Engineer: The target is a DUF1659 domain-containing protein from Lactobacillus: MNFTLADQSIQYTFKAEKYDKGQMQRSLQNVKLDASPESLVKVGQAISKLQGDELAALTLVQKHNLTLA

The starting binder is a nanobody, numbered sequentially along its chain: QVQLQESGGGLVQPGGSLRLSCAASGFTFKDYDMSWVRQAPGEGREWVSDILSSDGSTFYADSVKGRFTIARDNVKNTLYLLMDSLKSDDTAVYYCARLGDPSDYGGPGDVHWGQGTQVTVSS

Structure prediction before any mutation:
């Protein structure tokens, strides 16, 4: 029985007074499977600095295929 | 001193293509993560794409993924954004930005911006 990473996506939550309810979510779909969590954090921090919004949360979602041996 | 100069913007029809360039000087270009960000009239800044210095990994906002390509040339110290299948929603001033060094990670002023280049997609 083997789990194989087949897809991943990440949702960033940003806070700023200018957003409705003080928050905005940005999702990246079909993120490269070899992208490290460290790289994904760096991208979220870059978006935060470039847009002037506080990075409040990150959610990494991974889809695995299960292969029966 | 850090200098970033964007070029290549213009007026195009929907479905058209443009290549933006960003000439960099005053820092060791190859050591910095680089970004494109855009701003439409009356809107906040919207992140478009990143390219990481460590391994060249690229990341795109979902609104441009599949249509835009970020690239860097560390010999010419130039950042590119190749834009295909342009839509009216892509109309904005496009800025290249140098992100802070992780070891020199400081306060809000660590990002350096270019002057911007106008992209207008008009039907």
């Amino acid at each position: 029985m083997n789990f194989t990473l087949a897809d991943q996506s990440i949702q960033y939550t940003f806070k700023a007074e200018k957003y409705d309810k003080g928050q905005m979510q940005r999702s990246l779909q079909n993120v490269k499977l070899d992208a490290s969590p460290e790289s994904l954090v760096k991208v979220g921090q870059a978006i935060s600095k470039l847009q002037g919004d506080e990075l409040a949360a990150l959610t990494l979602v991974q889809k695995h295929n299960l292969t029966l041996a | 001193q850090v200098q970033l100069q964007e070029s290549g913007g213009g007026l195009v029809q929907p479905g058209g293509s443009l290549r933006l360039s960003c000439a960099a000087s005053g820092f060791t270009f190859k050591d910095y993560d680089m970004s494109w960000v855009r701003q439409a009239p009356g809107e906040g800044r919207e992140w478009v794409s990143d390219i990481l210095s460590s391994d060249g990994s690229t990341f795109y906002a979902d609104s441009v993924k599949g249509r835009f390509t970020i690239a860097r040339d560390n010999v010419k110290n130039t950042l590119y954004l190749l834009m295909d299948s342009l839509k009216s929603d892509d109309t904005a001033v496009y800025y290249c930005a140098r992100l802070g060094d992780p070891s020199d990670y400081g306060g809000p002023g660590d990002v350096h911006w270019g002057q911007g280049t106008q992209v207008t997609v008009s039907s």

Analyst: Every structure and effect on binding here is predicted by a model, not measured.

Engineer: The first trial changes binder aspartate 50 to leucine, in CDR2. The aspartate only grazes target Val43, Ala46 and Leu50. How does this alter recognition?

Analyst: Predicted recognition improves, making this the running best. The leucine also just grazes target Val43 and Ala46, but binder Val37 and Val111 now meet target Leu50, while some packing elsewhere is lost. Removing a charge beside this nonpolar helix face probably helps.

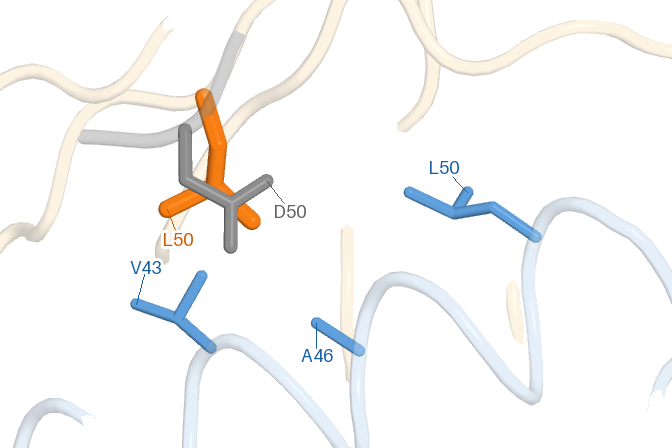
Binder aspartate 50 (gray) to leucine (orange), with target Val43, Ala46 and Leu50 (blue). Only one of the repeated predictions is pictured each time, with dashes for its possible hydrogen bonds; a bond that most other predictions lack is treated as absent in the text.

Engineer: In CDR3, binder Leu99 rests against target Ala46 and Leu50. With leucine 99 to histidine, does the binder become less sticky?

Analyst: Yes, it is predicted to be less sticky, so leucine stays. Histidine keeps both contacts, but binder Arg45 and Trp47 lose their hydrogen bonds to target Leu50 and Gln51. A polar ring may suit this greasy patch poorly.

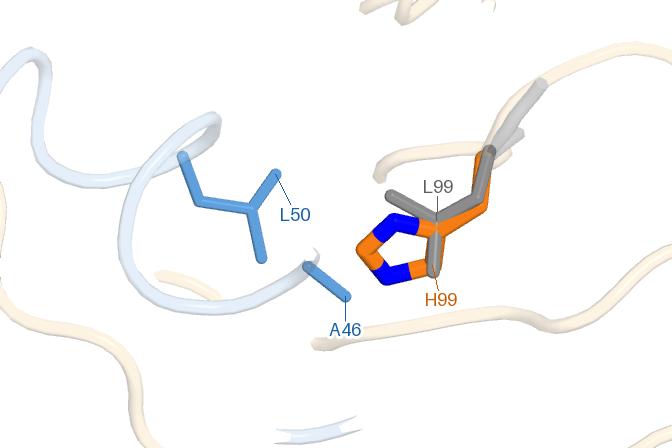
Binder leucine 99 to histidine, with target Ala46 and Leu50.

Engineer: I only have budget for variants that improve binding. Binder Leu52, in CDR2, brushes target Ser39 and Val43. Does leucine 52 to phenylalanine qualify?

Analyst: It qualifies; predicted binding goes up, and the replacement is kept. The ring lies against target Lys42 and Val43, and binder Leu50 settles onto that valine too. The larger side chain seems to bridge a gap.

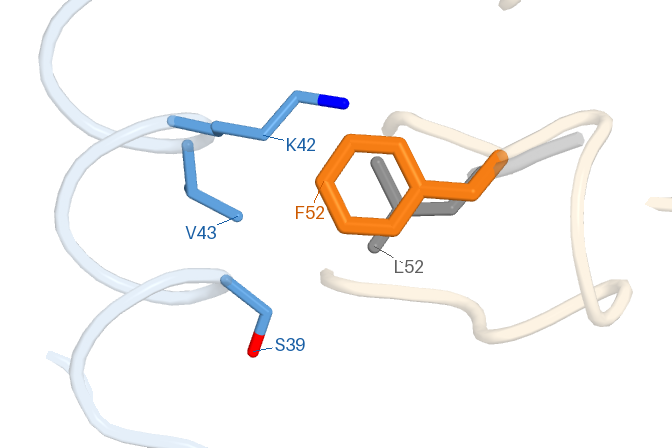
Binder leucine 52 to phenylalanine, with target Ser39, Lys42 and Val43.

Engineer: Binder Tyr105, in CDR3, now covers target Lys42, Gln45 and Ala46. How does tyrosine 105 to leucine change affinity?

Analyst: Predicted affinity stays about the same, so the running best stands. Leucine holds only target Lys42, suggesting that the ring's broader coverage adds little.

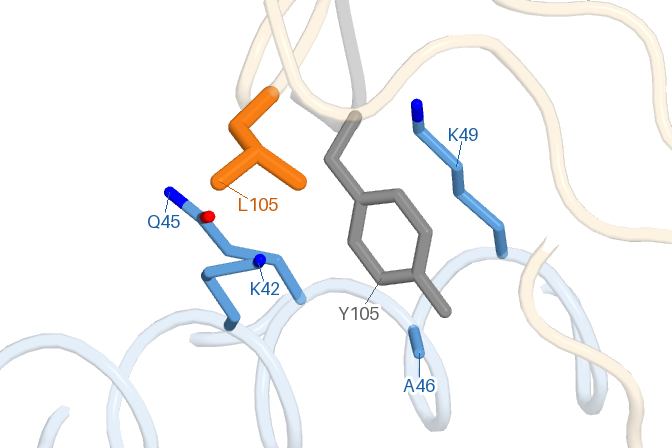
Binder tyrosine 105 to leucine, with target Lys42, Gln45, Ala46 and Lys49.

Engineer: Binder Ala97, at the base of CDR3, just reaches target Leu50. Is alanine 97 to isoleucine likely to make the binder stickier?

Analyst: No, it is predicted to be far less sticky, and alanine stays. Isoleucine presses on target Leu50, but binder Leu50 loses its packing against target Val43, as does binder Tyr105 against target Lys42 and Ala46. The bulk may nudge the helix out of position.

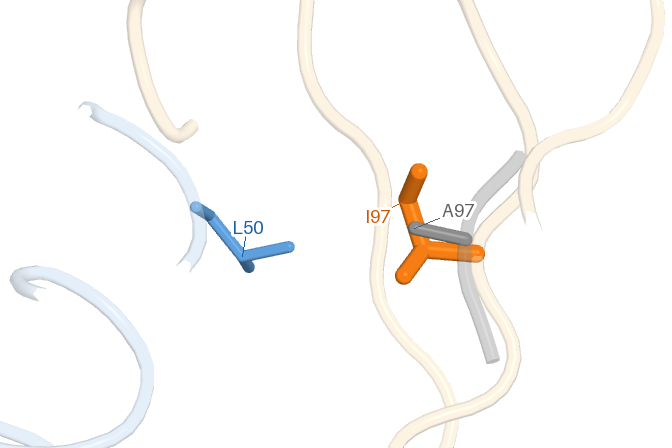
Binder alanine 97 to isoleucine, with target Leu50.

Engineer: Back to binder Tyr105, lying over target Lys42, Gln45 and Ala46. Is tyrosine 105 to glutamine better, worse or a tie?

Analyst: A predicted tie, so tyrosine remains. Glutamine makes no lasting target contact, which again suggests that this side chain contributes little.

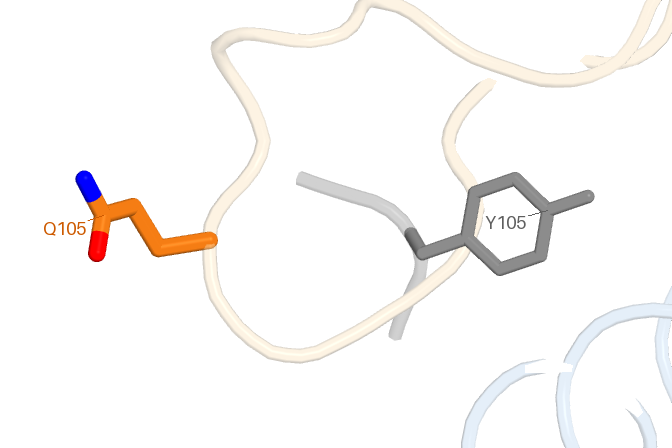
Binder tyrosine 105 to glutamine, with the old binder laid onto the new pose and no target residue near enough to draw.

Engineer: Binder Phe59, in CDR2, nestles against target Ala35, Leu40 and Val43. How does phenylalanine 59 to methionine alter recognition?

Analyst: Predicted recognition worsens greatly, so phenylalanine stays. The model cannot place this variant reliably, leaving no contacts to interpret. Perhaps a flexible chain cannot replace a broad, rigid ring.

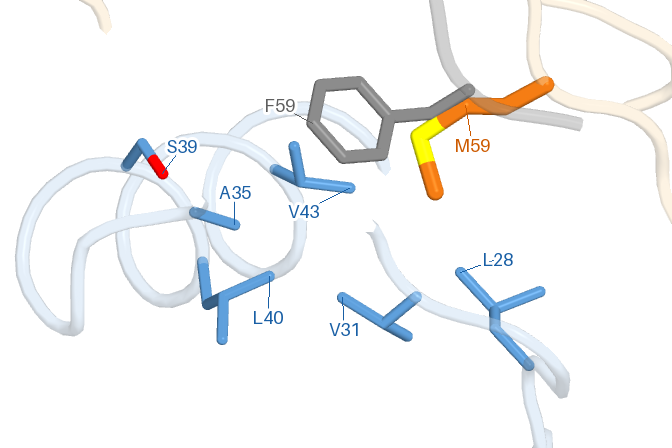
Binder phenylalanine 59 to methionine, with target residues including Ala35, Leu40 and Val43.

Engineer: In CDR3, binder Ala97 skims target Leu50, and binder Pro108 skims target Lys49. With alanine 97 to lysine plus proline 108 to tyrosine, does the binder become less sticky?

Analyst: Yes, far less sticky in the prediction, and neither is kept. No dependable pose emerges. Lysine could crowd the site, as isoleucine may have, or losing proline could reshape the loop; the trial cannot separate them.

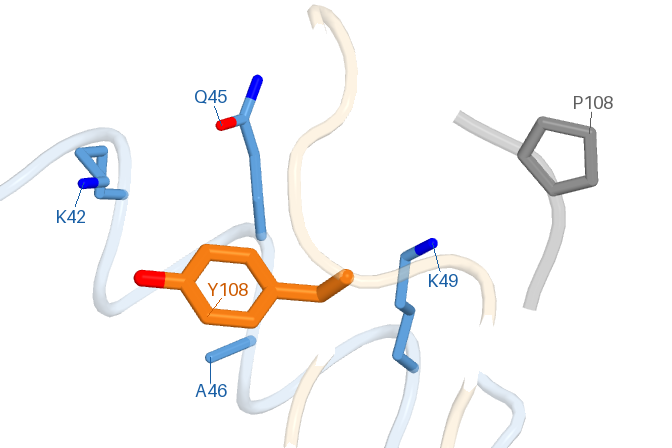
Binder proline 108 to tyrosine, laid onto the earlier design's pose, with target Lys42, Gln45, Ala46 and Lys49.

Engineer: Binder Phe59 contacts target Ala35, Leu40 and Val43, while binder Tyr105 contacts target Lys42, Gln45 and Ala46. Does phenylalanine 59 to serine with tyrosine 105 to glycine qualify for my budget?

Analyst: It doesn't; predicted binding falls steeply, and both are dropped. The binder's placement is uncertain. Earlier trials make losing Phe59 the likelier cause, though glycine might also loosen CDR3.

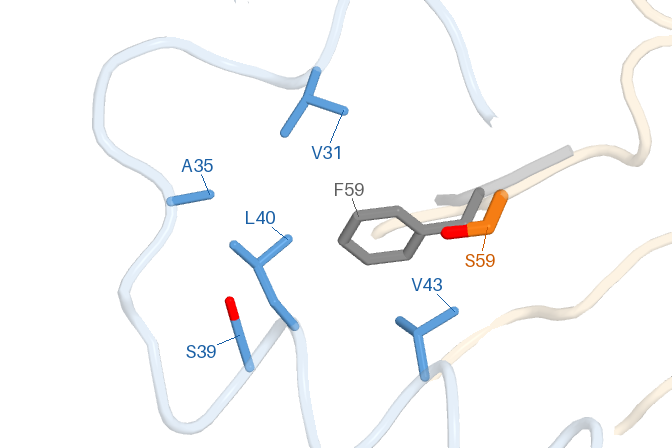
Binder phenylalanine 59 to serine, with target residues including Ala35, Leu40 and Val43.

Engineer: The backbone of binder Gly107, in CDR3, hydrogen-bonds to target Lys49. How does glycine 107 to serine change affinity?

Analyst: The model leaves it roughly unchanged, so serine is not adopted. The bond disappears and serine finds no stable partner on the target, so that bond is probably dispensable.

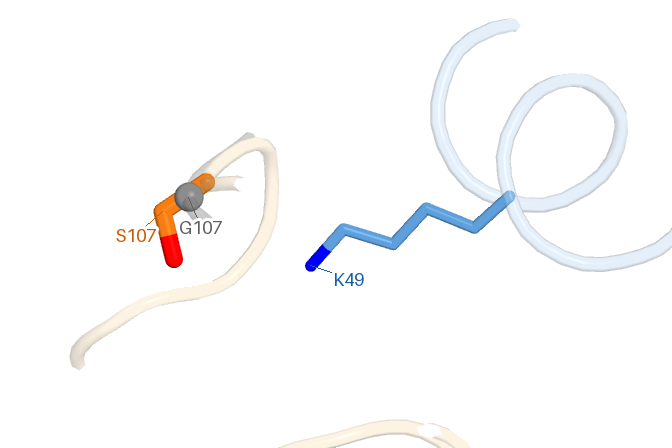
Binder glycine 107 to serine, with target Lys49.

Engineer: Take binder Phe59 again, against target Ala35, Leu40 and Val43. Is phenylalanine 59 to isoleucine likely to make the binder stickier?

Analyst: No, it is expected to be much less sticky, and the ring stays. Isoleucine reaches only target Val43, and binder Leu50 and Phe52 lose packing too. Together with methionine, this suggests that hydrophobicity is not enough without the ring's size and shape.

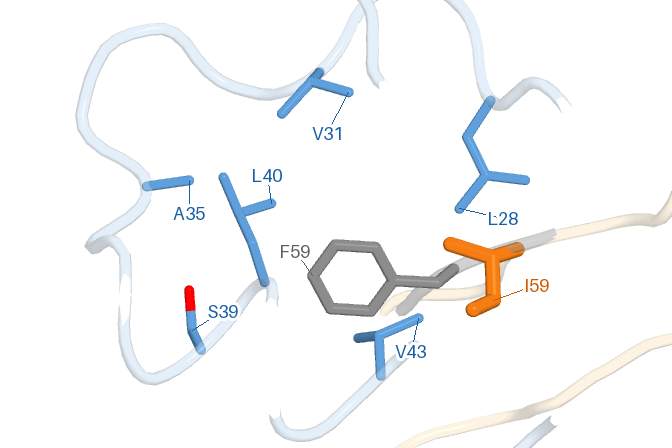
Binder phenylalanine 59 to isoleucine, with target residues including Ala35, Leu40 and Val43.

Engineer: Binder Thr58, in CDR2, hydrogen-bonds to target Lys32, and binder Asp110, in CDR3, lightly touches target Lys49. Tag threonine 58 to methionine plus aspartate 110 to tyrosine: better, worse or tie.

Analyst: A computed tie, so neither carries forward. The new tyrosine leans on target Lys49, while methionine gives up the hydrogen bond and binder Tyr105 loses some packing. Gains and losses may cancel.

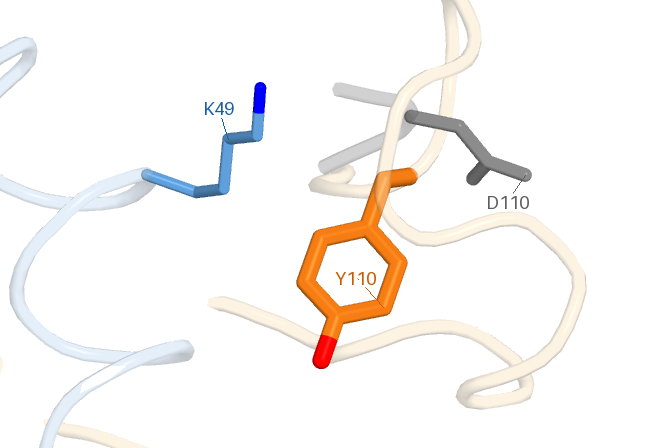
Binder aspartate 110 to tyrosine, with target Lys49.

Engineer: In CDR3, binder Ser103 has no persistent target contact, and Gly107 has its backbone bond to target Lys49. How does serine 103 to aspartate with glycine 107 to tryptophan alter recognition?

Analyst: Predicted recognition improves, and both join the running best. Tryptophan spans target Gln45 and Leu55, and binder Pro108 and the Tyr105 backbone also engage that glutamine. Aspartate makes no lasting contact. The large ring's added surface is a plausible cause, but neither replacement is tested alone.

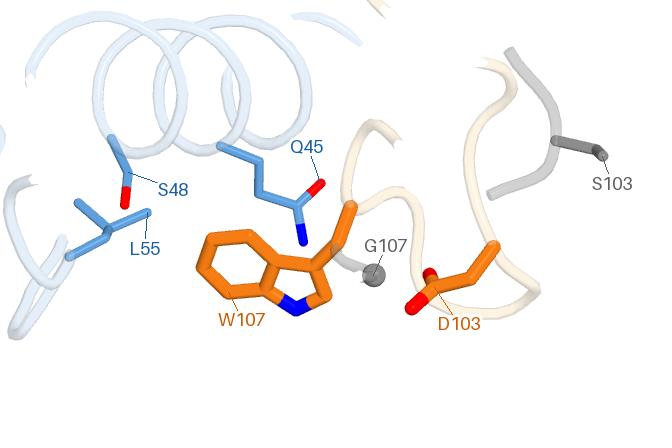
Binder glycine 107 to tryptophan and serine 103 to aspartate, with the old binder laid onto the new pose beside target Gln45, Ser48 and Leu55.

Engineer: Binder Phe52 sits on target Lys42 and Val43. With phenylalanine 52 to alanine, does the binder become less sticky?

Analyst: Yes, less sticky as modelled, so phenylalanine is retained. Alanine falls short of the target, and binder Trp47 and Leu50 lose their packing on target Val43. As with leucine, a smaller side chain apparently leaves this space underfilled.

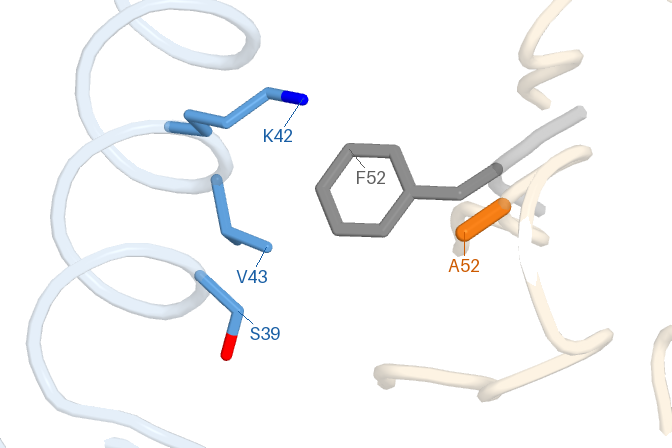
Binder phenylalanine 52 to alanine, with target Ser39, Lys42 and Val43.

Engineer: Binder Ser35, in CDR1, abuts target Leu50. Does serine 35 to isoleucine earn a place in my budget?

Analyst: It doesn't; predicted binding drops sharply, so serine stays. Isoleucine still meets target Leu50, but binder Arg45 and Trp47 lose their hold on target Gln51. Extra bulk probably wedges the neighbouring surfaces apart.

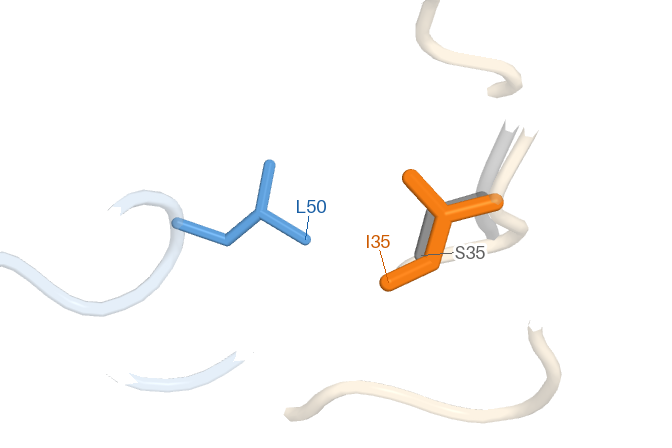
Binder serine 35 to isoleucine, with target Leu50.

Engineer: With binder Ser35 against target Leu50, and binder Phe52 against target Lys42 and Val43, how does serine 35 to phenylalanine plus phenylalanine 52 to tyrosine change affinity?

Analyst: It is predicted to lower it greatly, and neither is kept. There is no trustworthy pose to explain why. Crowding at binder position 35 would fit the isoleucine result, but tyrosine's hydroxyl could also contribute.

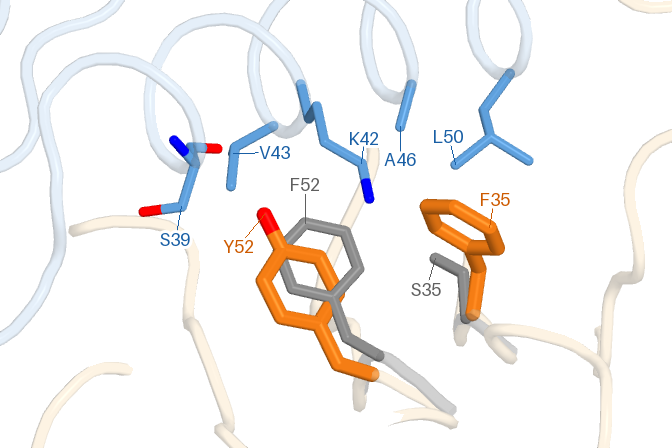
Binder serine 35 to phenylalanine and phenylalanine 52 to tyrosine, laid onto the earlier design's pose, with target residues including Lys42, Val43 and Leu50.

Engineer: Which design is best overall?

Analyst: The one combining aspartate 50 to leucine, leucine 52 to phenylalanine, serine 103 to aspartate and glycine 107 to tryptophan. It is predicted to bind far better than the start, with a confidently modelled interface. Its sequence is: QVQLQESGGGLVQPGGSLRLSCAASGFTFKDYDMSWVRQAPGEGREWVSLIFSSDGSTFYADSVKGRFTIARDNVKNTLYLLMDSLKSDDTAVYYCARLGDPDDYGWPGDVHWGQGTQVTVSS

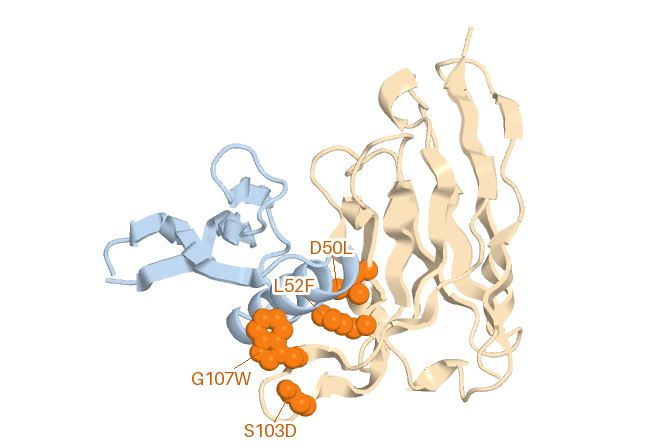
The final complex, with the target pale blue, the binder pale orange and side chains that differ from the start as orange spheres.

Engineer: What does this target want from a binder?

Analyst: The predictions favor nonpolar cover along the target helix bearing Val43, Ala46 and Leu50. On the binder, that means leucines at 50 and 99 and phenylalanines at 52 and especially 59. They also favor tryptophan at 107, reaching target Gln45 and Leu55, at least when paired with aspartate at binder position 103.

The binder's framework supplies further contacts, though no trial replaces these residues. Val37, Trp47 and Trp113 provide packing, while Arg45, Asp62 and Lys65 hydrogen-bond to the target's backbone. Binder position 105 appears tolerant, accepting leucine or glutamine.

The predictions favor keeping binder positions 35 and 97 small, since both face target Leu50 with seemingly little room to spare. They argue against histidine at 99, shrinking 52, or giving up the ring at 59.